Side-chain swaps in a nanobody against a bacterial four-helix bundle

A tryptophan lies on the helical face that this nanobody addresses, beside a valine and two phenylalanines, with a run of acidic residues farther along the same helix. The target is a bacterial four-helix bundle protein. All structures and outcomes here come from prediction, and nothing was measured in a laboratory.

Target sequence: MEERYSLTDQIRRSSRSVAANLAEAYRKRRYPKAFVSKLSDAEGEAAETQVWLQFARSFGYLSQDEEQHLSSLYDQIIGKIVTMINAPEKWSL

Starting nanobody: EVQLVESGGGLVQPGGSLRLSCAASGRTGSPIFMGWYRQAPGKGRELVAGIIVKGSYTGYADSVKGRFTISRDNAKNTLYLQMNSLRPEDTAVYYCAFWIRVKEGLRRFIKQYWGQGTLVTVSS

Backbone model:
Amino acid sequence: MEERYSLTDQIRRSSRSVAANLAEAYRKRRYPKAFVSKLSDAEGEAAETQVWLQFARSFGYLSQDEEQHLSSLYDQIIGKIVTMINAPEKWSL
Amino acid sequence: EVQLVESGGGLVQPGGSLRLSCAASGRTGSPIFMGWYRQAPGKGRELVAGIIVKGSYTGYADSVKGRFTISRDNAKNTLYLQMNSLRPEDTAVYYCAFWIRVKEGLRRFIKQYWGQGTLVTVSS
């Protein structure tokens, strides 16, 4: 079904964007505001991925157990990002 | 602040139709998702239909596919749900909800905004 493939592709794109924004944040550790900005972008993409997962579960593309498992991985990622955002100086050079 | 106000609910016979409206006001920003949820008495809230703004993609729960149509009017900042061939099991309070990207200071996050709900009763 075309809508299923489109949603799966968006999940893949948003999840990969989390990794890309984290890598960019790492390169910008010397600049606390830029570091936090890229971390906040990663947080936004992680939250967006969780929205897509809820949508996929609701429309029958994922089981409840699959959605809860995947969503919990993004909860862990978000938690680590928030820790870094709250103390950006600990990560800068 | 974003305010969402639903309207169009009511009592309808099985097989009938209703059109729900959700008027959005305030800072609607950059929404990523807009949807209709419903909650039957004693049950959890479930997603019925949604629009993924990125890619302009619409999706539906299996229970309503082919009967319900979600749409939006950007000029009126309004989200719609056309409900056809209604069944008693569609009886619920229907809520519209927006997920919106926001920036506050150094943080970017997704906020959820919910309307007050509109009751749809499908009964003989």
């Amino acid at each position: 079904m075309e809508e299923r493939y489109s949603l799966t592709d968006q999940i893949r794109r948003s999840s990969r964007s989390v990794a890309a924004n984290l890598a960019e944040a790492y390169r910008k550790r010397r600049y606390p505001k830029a570091f936090v900005s890229k971390l906040s972008d990663a947080e936004g993409e992680a939250a967006e991925t969780q929205v897509w997962l809820q949508f996929a579960r609701s429309f029958g593309y994922l089981s409840q157990d699959e959605e809860q498992h995947l969503s919990s991985l993004y909860d862990q990622i978000i938690g680590k990002i928030v820790t870094m955002i709250n103390a950006p100086e600990k990560w800068s050079l | 602040e974003v305010q969402l106000v639903e309207s169009g609910g009511g009592l309808v016979q099985p097989g009938g139709s209703l059109r729900l409206s959700c008027a959005a006001s305030g800072r609607t920003g950059s929404p990523i998702f807009m949807g209709w949820y419903r909650q039957a008495p004693g049950k959890g809230r479930e997603l019925v239909a949604g629009i993924i703004v990125k890619g302009s993609y619409t999706g539906y729960a299996d229970s309503v596919k082919g009967r319900f149509t979600i749409s939006r009017d950007n000029a009126k900042n309004t989200l719609y749900l056309q409900m056809n061939s209604l069944r008693p099991e569609d009886t619920a309070v229907y809520y519209c909800a927006f997920w919106i990207r926001v920036k506050e200071g150094l943080r970017r996050f997704i906020k959820q905004y919910w309307g007050q709900g509109t009751l749809v009763t499908v009964s003989s």

Residues are numbered sequentially along each chain, not by an antibody scheme. In the starting model, the binder's CDR1 and CDR2 cover the target's Val51, Trp52 and Phe55, while CDR3 lies along the target from Val36 to Val51. Every swap is made in the binder, and each round is compared with the current lead, initially the starting nanobody.

Round 1. Arginine 101 to leucine and arginine 108 to lysine, both in CDR3, are together predicted to stabilize the complex. Leu101 gives up the arginine's salt bridge to the target's Glu48 and only grazes the surface. Lys108 keeps the bridge to the target's Asp41, rests against Ser40 and Gly44, and shifts its backbone hydrogen bond from Ser40 to Glu43. The binder's Lys54 also pairs with the target's Glu45. Neither swap can be credited alone, and both are carried forward.

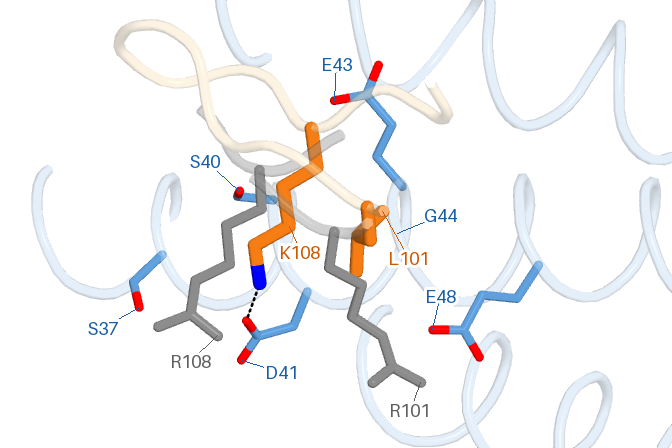
Arginine 101 to leucine and arginine 108 to lysine near the target's Ser40, Asp41, Glu43, Gly44 and Glu48, with old side chains gray, new ones orange and target residues blue. The close-ups each come from a single predicted structure, whose polar contacts are dashed; only those that persist from model to model count as bonds in the text.

Round 2. With isoleucine 52 to tryptophan in CDR2 and lysine 108 to leucine, predicted affinity falls sharply. The model no longer places the binder reliably, so the new contacts cannot be read. Tryptophan may be too bulky against the target's Trp52 and Phe55, and leucine cannot pair with its Asp41, but either could be responsible. Both are discarded.

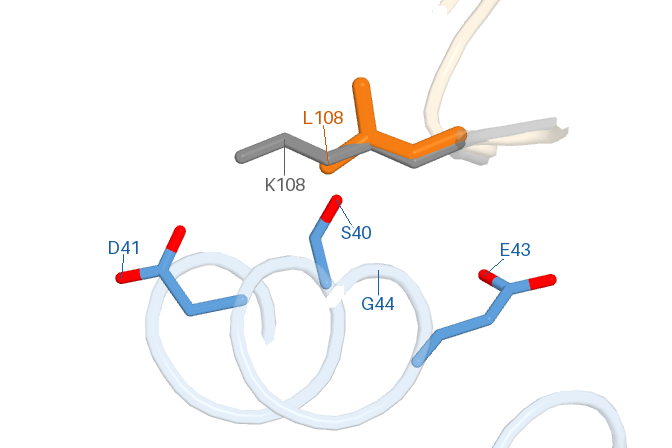
Lysine 108 to leucine, with the target's Ser40, Asp41, Glu43 and Gly44.

Round 3. Threonine 58 to glycine in CDR2 and arginine 107 to glutamine in CDR3 are predicted to destabilize the complex severely. Gln107 still meets the target's Val82 and Ile85 but loses the salt bridge to Glu43, and the binder's Lys65 parts from the target's Glu3. Position 58 hardly reaches the target either way, though glycine could loosen its strand. The causes are not separated, and the lead stands.

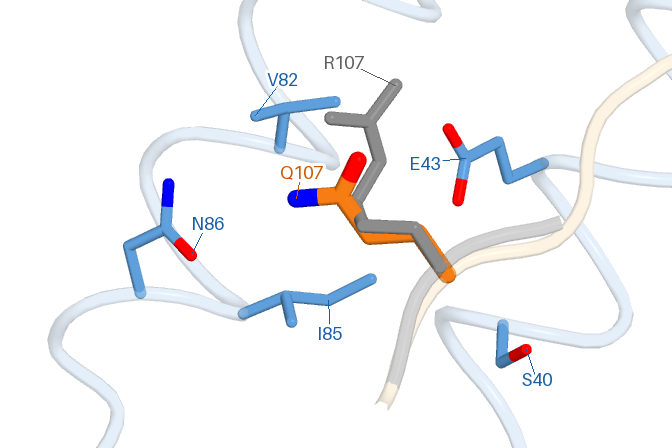
Arginine 107 to glutamine, with the target's Glu43, Val82 and Ile85.

Round 4. Isoleucine 52 to valine leaves predicted affinity essentially unchanged. The shorter side chain still touches the target's Trp52 but no longer reaches Phe55, while the binder's Trp99 gains contact with the target's Gln54. The bridge from the binder's Lys65 to Glu3 disappears again, which suggests it contributes little. Isoleucine stays.

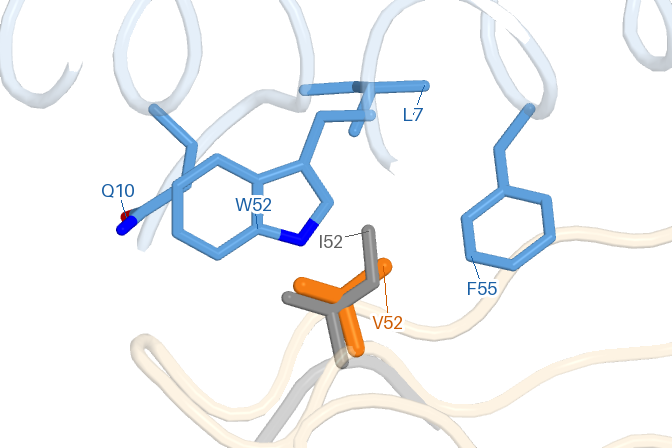
Isoleucine 52 to valine, with the target's Leu7, Trp52 and Phe55.

Round 5. On swapping isoleucine 52 to methionine, the modelled interface improves. Met52 retains the target's Trp52 and Phe55 and extends to Val51. Nearby, the binder's Tyr57 settles against that tryptophan as its Ile32 withdraws, and its Lys54 lies against the target's Glu48. A long, flexible, unbranched side chain probably fits this hydrophobic patch more closely than a branched one. This design becomes the current lead.

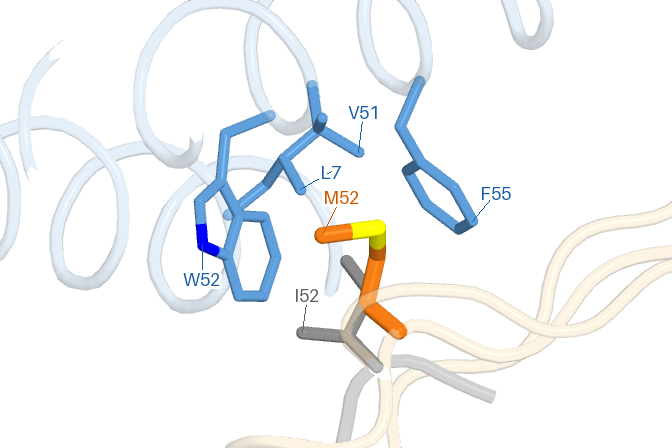
Isoleucine 52 to methionine, with the target's Val51, Trp52 and Phe55.

Round 6. Lysine 54 to arginine, in CDR2, makes no appreciable difference to the predicted stability. The lysine forms a salt bridge with the target's Glu48. Arginine bridges Glu45 as well, but comes close to the target's positively charged Arg13, so attraction and repulsion may cancel. The lead keeps lysine.

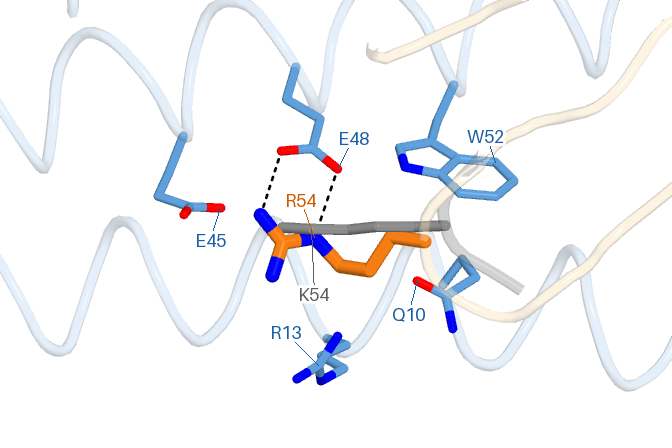
Lysine 54 to arginine, with the target's Arg13, Glu45 and Glu48.

Round 7. When leucine 101 to asparagine is combined with arginine 107 to isoleucine, the modelled interface deteriorates greatly. Asn101 leaves the target's Gly44 and finds no lasting partner. Ile107 loses Glu43 and Val82 and merely brushes Ser40, and the binder's Leu106 lets go of the target's Ile85. CDR3 appears to be displaced, though which swap moves it is unresolved. Neither is kept.

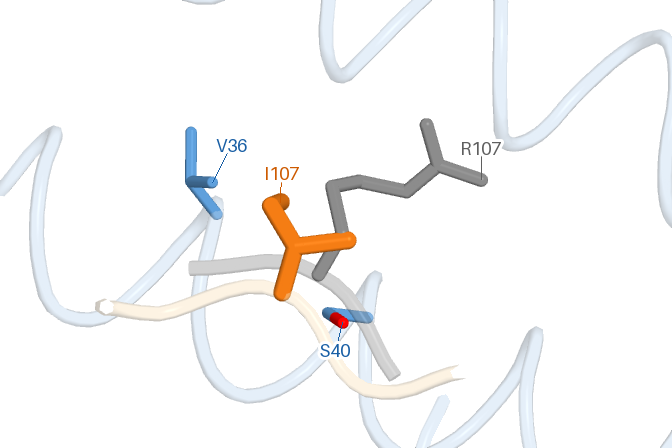
Arginine 107 to isoleucine, with the old binder laid onto the new pose beside the target's Val36 and Ser40.

Round 8. Isoleucine 32 to threonine, in CDR1, is predicted to be neutral. Threonine has the same branched shape near the backbone, preserves the contacts with the target's Glu48 and Val51, and adds a hydrogen bond to Glu48. That bond may only repay the cost of taking both groups out of water. Isoleucine is retained.

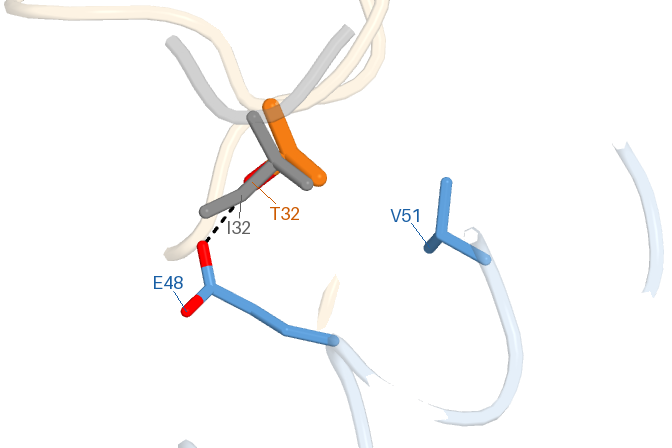
Isoleucine 32 to threonine, with the target's Glu48 and Val51.

Round 9. After lysine 108 to serine, predicted affinity holds level. Serine loses the salt bridge to the target's Asp41, but hydrogen-bonds to Ser40 and keeps the backbone bond to Glu43. The binder's Lys103 takes over the pairing with Asp41, which may compensate. The current lead is unchanged.

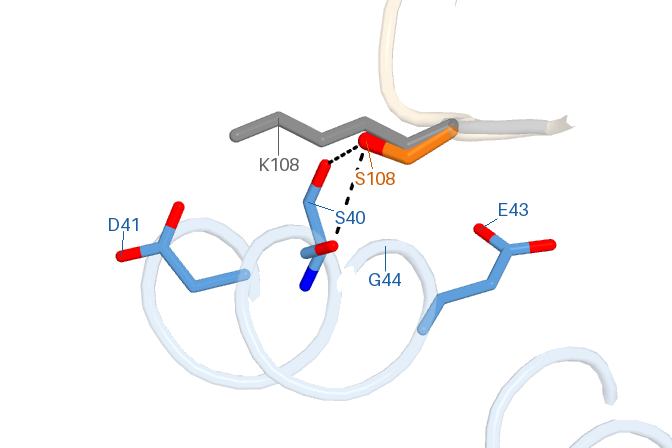
Lysine 108 to serine, with the target's Ser40, Asp41 and Glu43.

Round 10. Tyrosine 57 to isoleucine, in CDR2, is predicted to stabilize the complex. Both side chains contact the target's Ser6 and Trp52, but isoleucine trades polar Gln10 for Phe55. A compact aliphatic group seems to suit the aromatic patch, where it joins the binder's Met52. The swap is carried forward.

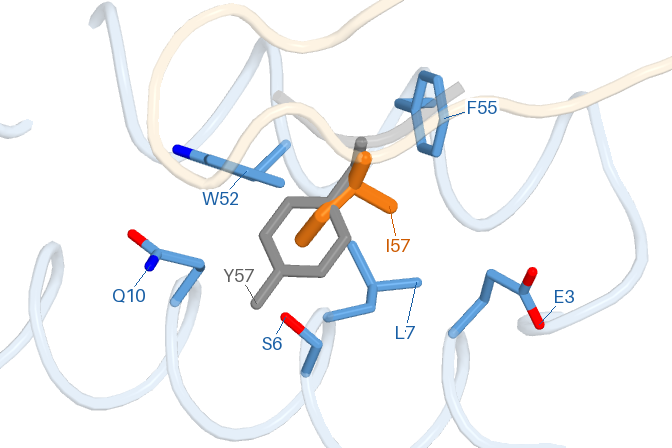
Tyrosine 57 to isoleucine, with the target's Ser6, Gln10, Trp52 and Phe55.

Round 11. Predicted affinity falls when the next swap, methionine 52 to isoleucine, restores the original residue. Ile52 touches the target's Leu7 instead of Val51, and the binder's Ile57 loses both Trp52 and Phe55 of the target. This agrees with round 5 and suggests that methionine also helps seat its neighbour. Methionine stays.

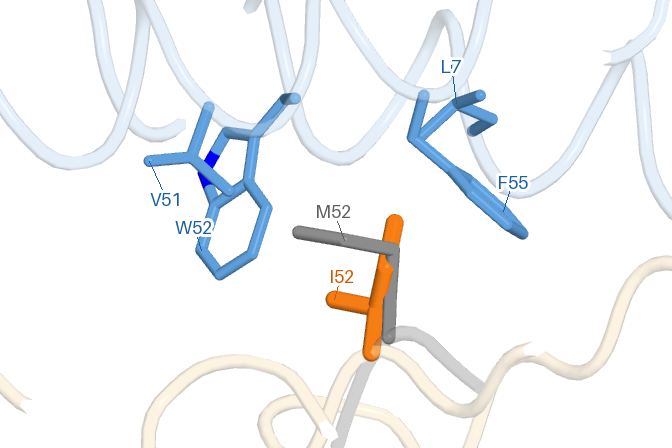
Methionine 52 to isoleucine, with the target's Leu7, Val51, Trp52 and Phe55.

Round 12. Arginine 107 to serine leaves the modelled interface about as favorable as before. Serine gives up the salt bridge to the target's Glu43 and the contact with Val82, remaining only at the fringe of Glu43. The bridge is thus dispensable in this lead, so its loss alone is unlikely to explain rounds 3 and 7. The lead keeps arginine.

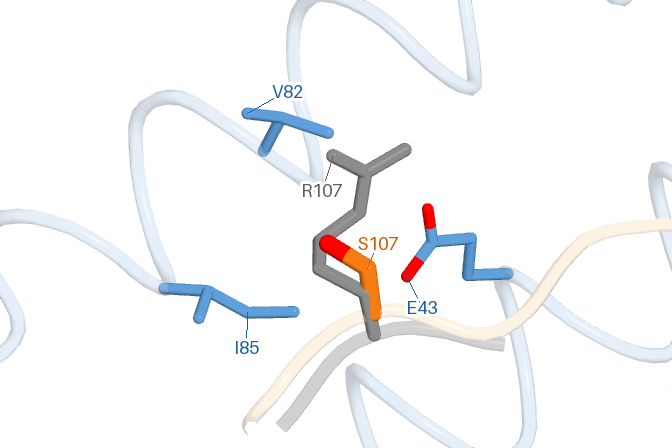
Arginine 107 to serine, with the target's Glu43, Val82 and Ile85.

Round 13. With isoleucine 32 to glycine, predicted affinity drops steeply. Glycine has no side chain to cover the target's Glu48 and Val51, and the binder's Ile57 also slips off the target's Phe55. Since threonine is tolerated, the position appears to need some bulk, for contact or for loop shape, more than strict hydrophobicity. The swap is dropped.

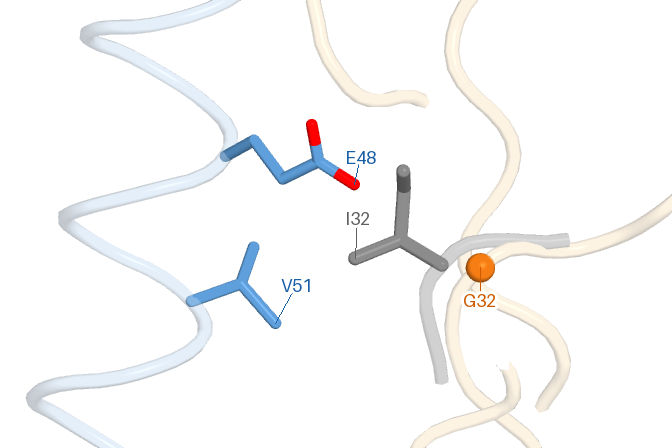
Isoleucine 32 to glycine, with the target's Glu48 and Val51.

Round 14. Tryptophan 99 to lysine and leucine 106 to proline, both in CDR3, jointly improve the modelled interface. Lys99 keeps contact with the target's Val51 and now hydrogen-bonds to its Gln54. Pro106 loses the target's Val36 but retains Ile85 and the backbone bond to Ser40. The new hydrogen bond or a stiffer loop could account for the gain. Both swaps enter the current lead.

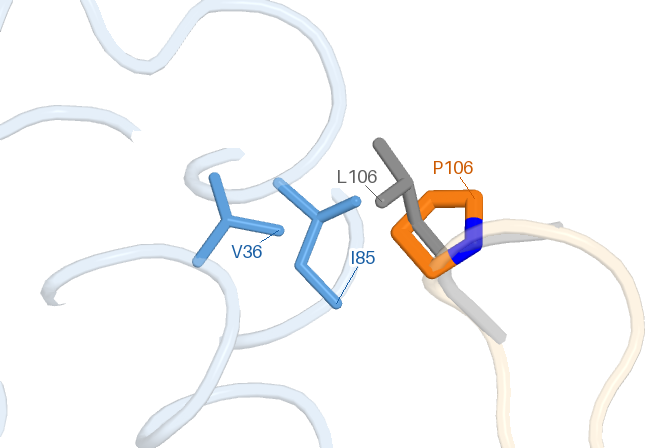
Leucine 106 to proline, with the target's Val36 and Ile85.

Round 15. Glycine 59 to arginine in CDR2, made with leucine 101 to methionine, produces no clear change in predicted affinity. Where glycine only skims the surface, Arg59 lies against the target's Phe55 and Phe59, forms a salt bridge with Glu3 and hydrogen-bonds to Tyr61. Met101 meets the target's Gly44 as leucine does. The contacts do not explain the absence of a gain, and neither swap is adopted.

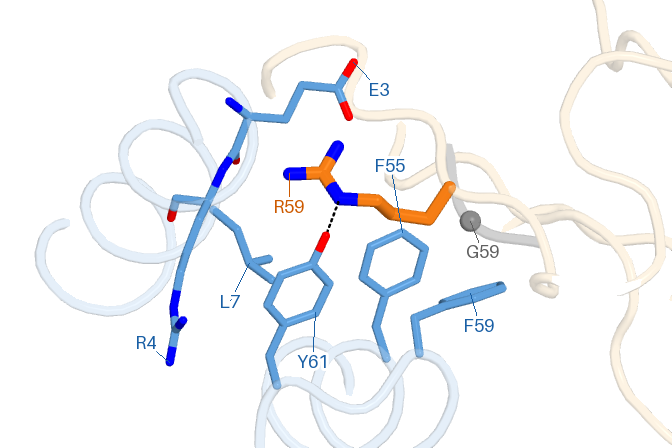
Glycine 59 to arginine, with the target's Glu3, Phe55, Phe59 and Tyr61.

Round 16. The pairing of glycine 55 to threonine in CDR2 with lysine 103 to aspartate in CDR3 is predicted to destabilize the complex. Thr55 adds contact with the target's Gln10 and Trp52, while Asp103 loses the lysine's faint touch on Ser40. Threonine may strain a turn that favors glycine, or aspartate may be repelled by the acidic surface. Both are set aside.

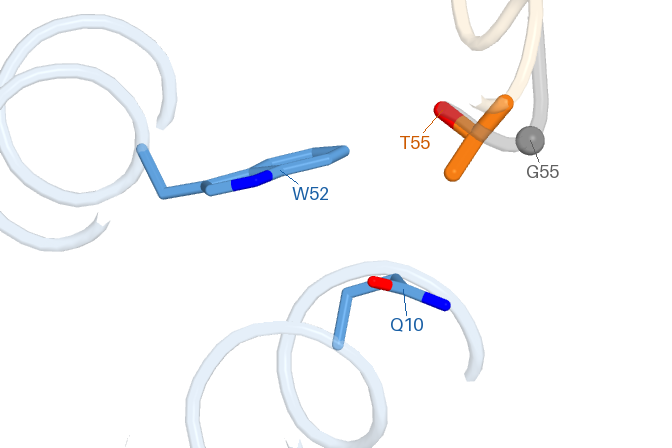
Glycine 55 to threonine, with the target's Gln10 and Trp52.

Round 17. For glycine 59 to aspartate, the predicted stability is effectively the same. Asp59 rests on the target's Phe55 and Phe59 and hydrogen-bonds to Tyr61, much as arginine does. Opposite charges fare alike, although arginine came with a second swap, so charge seems to matter little here. Glycine remains.

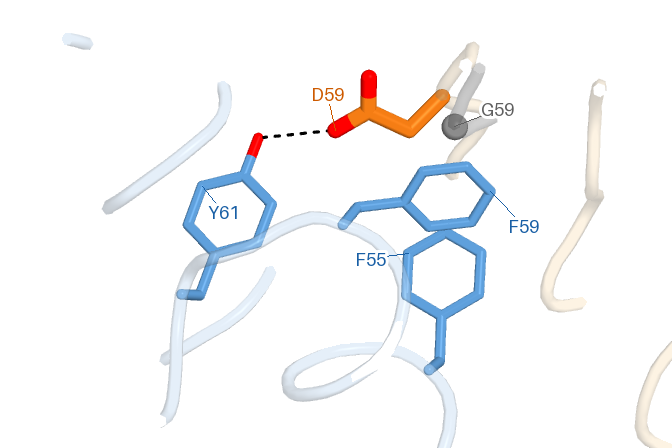
Glycine 59 to aspartate, with the target's Phe55, Phe59 and Tyr61.

Round 18. Glycine 59 to proline is predicted to destabilize the complex heavily. Proline touches the target's Phe59, but elsewhere the binder's Met52 loses Val51, its Ile57 loses Phe55 and its Lys99 loses the bond to Gln54. Because larger side chains are tolerated, the likely cause is the backbone: proline lacks an amide hydrogen and may distort the strand supporting CDR2. The lead stands.

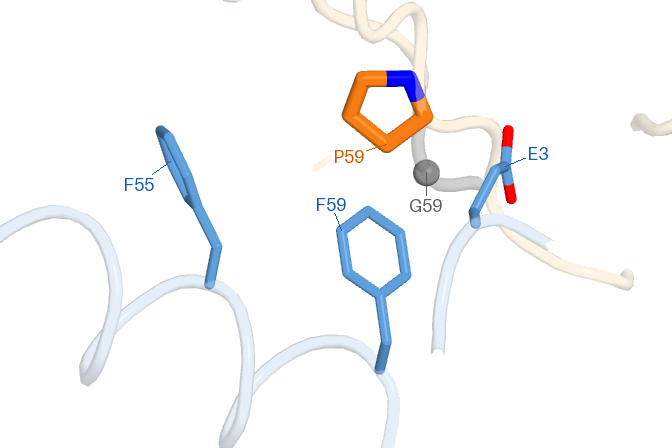
Glycine 59 to proline, with the target's Glu3, Phe55 and Phe59.

Round 19. With lysine 108 to asparagine, predicted affinity neither rises nor falls appreciably. Asn108 loses the salt bridge to the target's Asp41, but keeps the Gly44 contact and the backbone bond to Glu43, and hydrogen-bonds to the backbone of Ser40. As with serine, a neutral polar residue appears sufficient. Lysine is retained.

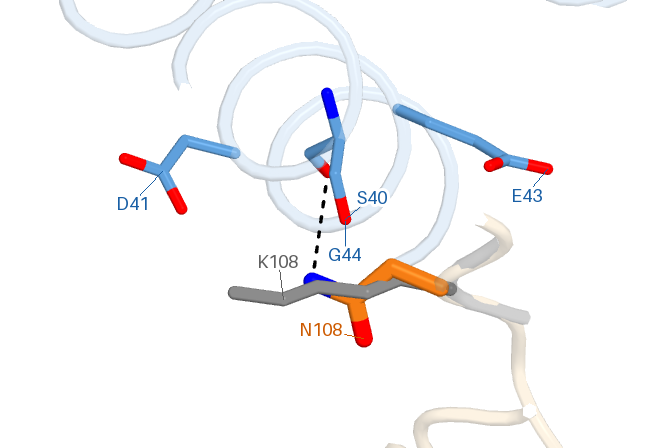
Lysine 108 to asparagine, with the target's Ser40, Asp41, Glu43 and Gly44.

The best design overall is the lead from round 14, which carries Met52, Ile57, Lys99, Leu101, Pro106 and Lys108. Its interface is modelled with confidence, and its predicted affinity is far above that of the starting nanobody.

Final nanobody: EVQLVESGGGLVQPGGSLRLSCAASGRTGSPIFMGWYRQAPGKGRELVAGIMVKGSITGYADSVKGRFTISRDNAKNTLYLQMNSLRPEDTAVYYCAFKILVKEGPRKFIKQYWGQGTLVTVSS

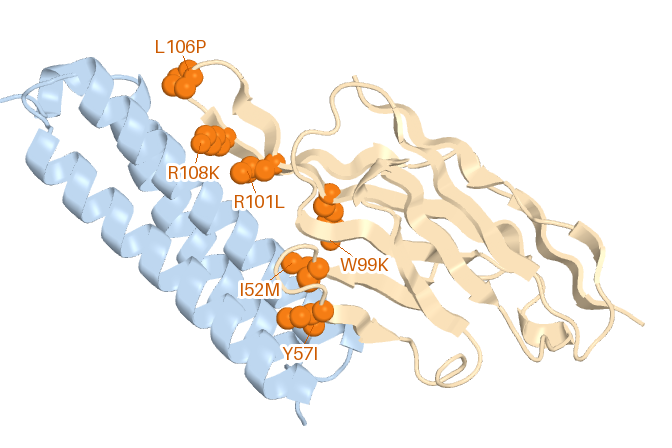
The whole final complex, with the target pale blue, the binder pale orange and the side chains that differ from the start as orange spheres.

The predictions favor, above all, close aliphatic coverage of the target's Val51, Trp52 and Phe55. In the binder, this means methionine at 52 and isoleucine at 57, the swaps that each help on their own, alongside the unchanged Phe33. Position 32 needs a side chain over the target's Glu48 and Val51, and either isoleucine or threonine serves.

Along the acidic stretch, the predictions favor a CDR3 held by backbone hydrogen bonds from binder positions 106 and 108 to the target's Ser40 and Glu43. Position 108 accepts lysine, serine or asparagine, and 101 leucine or methionine. Lys99 and Pro106 are favored as a pair. Individual salt bridges matter less than their appearance suggests: those at 107 and 108 can each be removed without predicted cost, and extra ones at 54 or 59 bring no gain.

The clearest swaps to avoid are glycine at 32 and proline at 59. The binder combinations Trp52 with Leu108, Gly58 with Gln107, Asn101 with Ile107, and Thr55 with Asp103 are also disfavored, although the predictions do not show which member of each is responsible.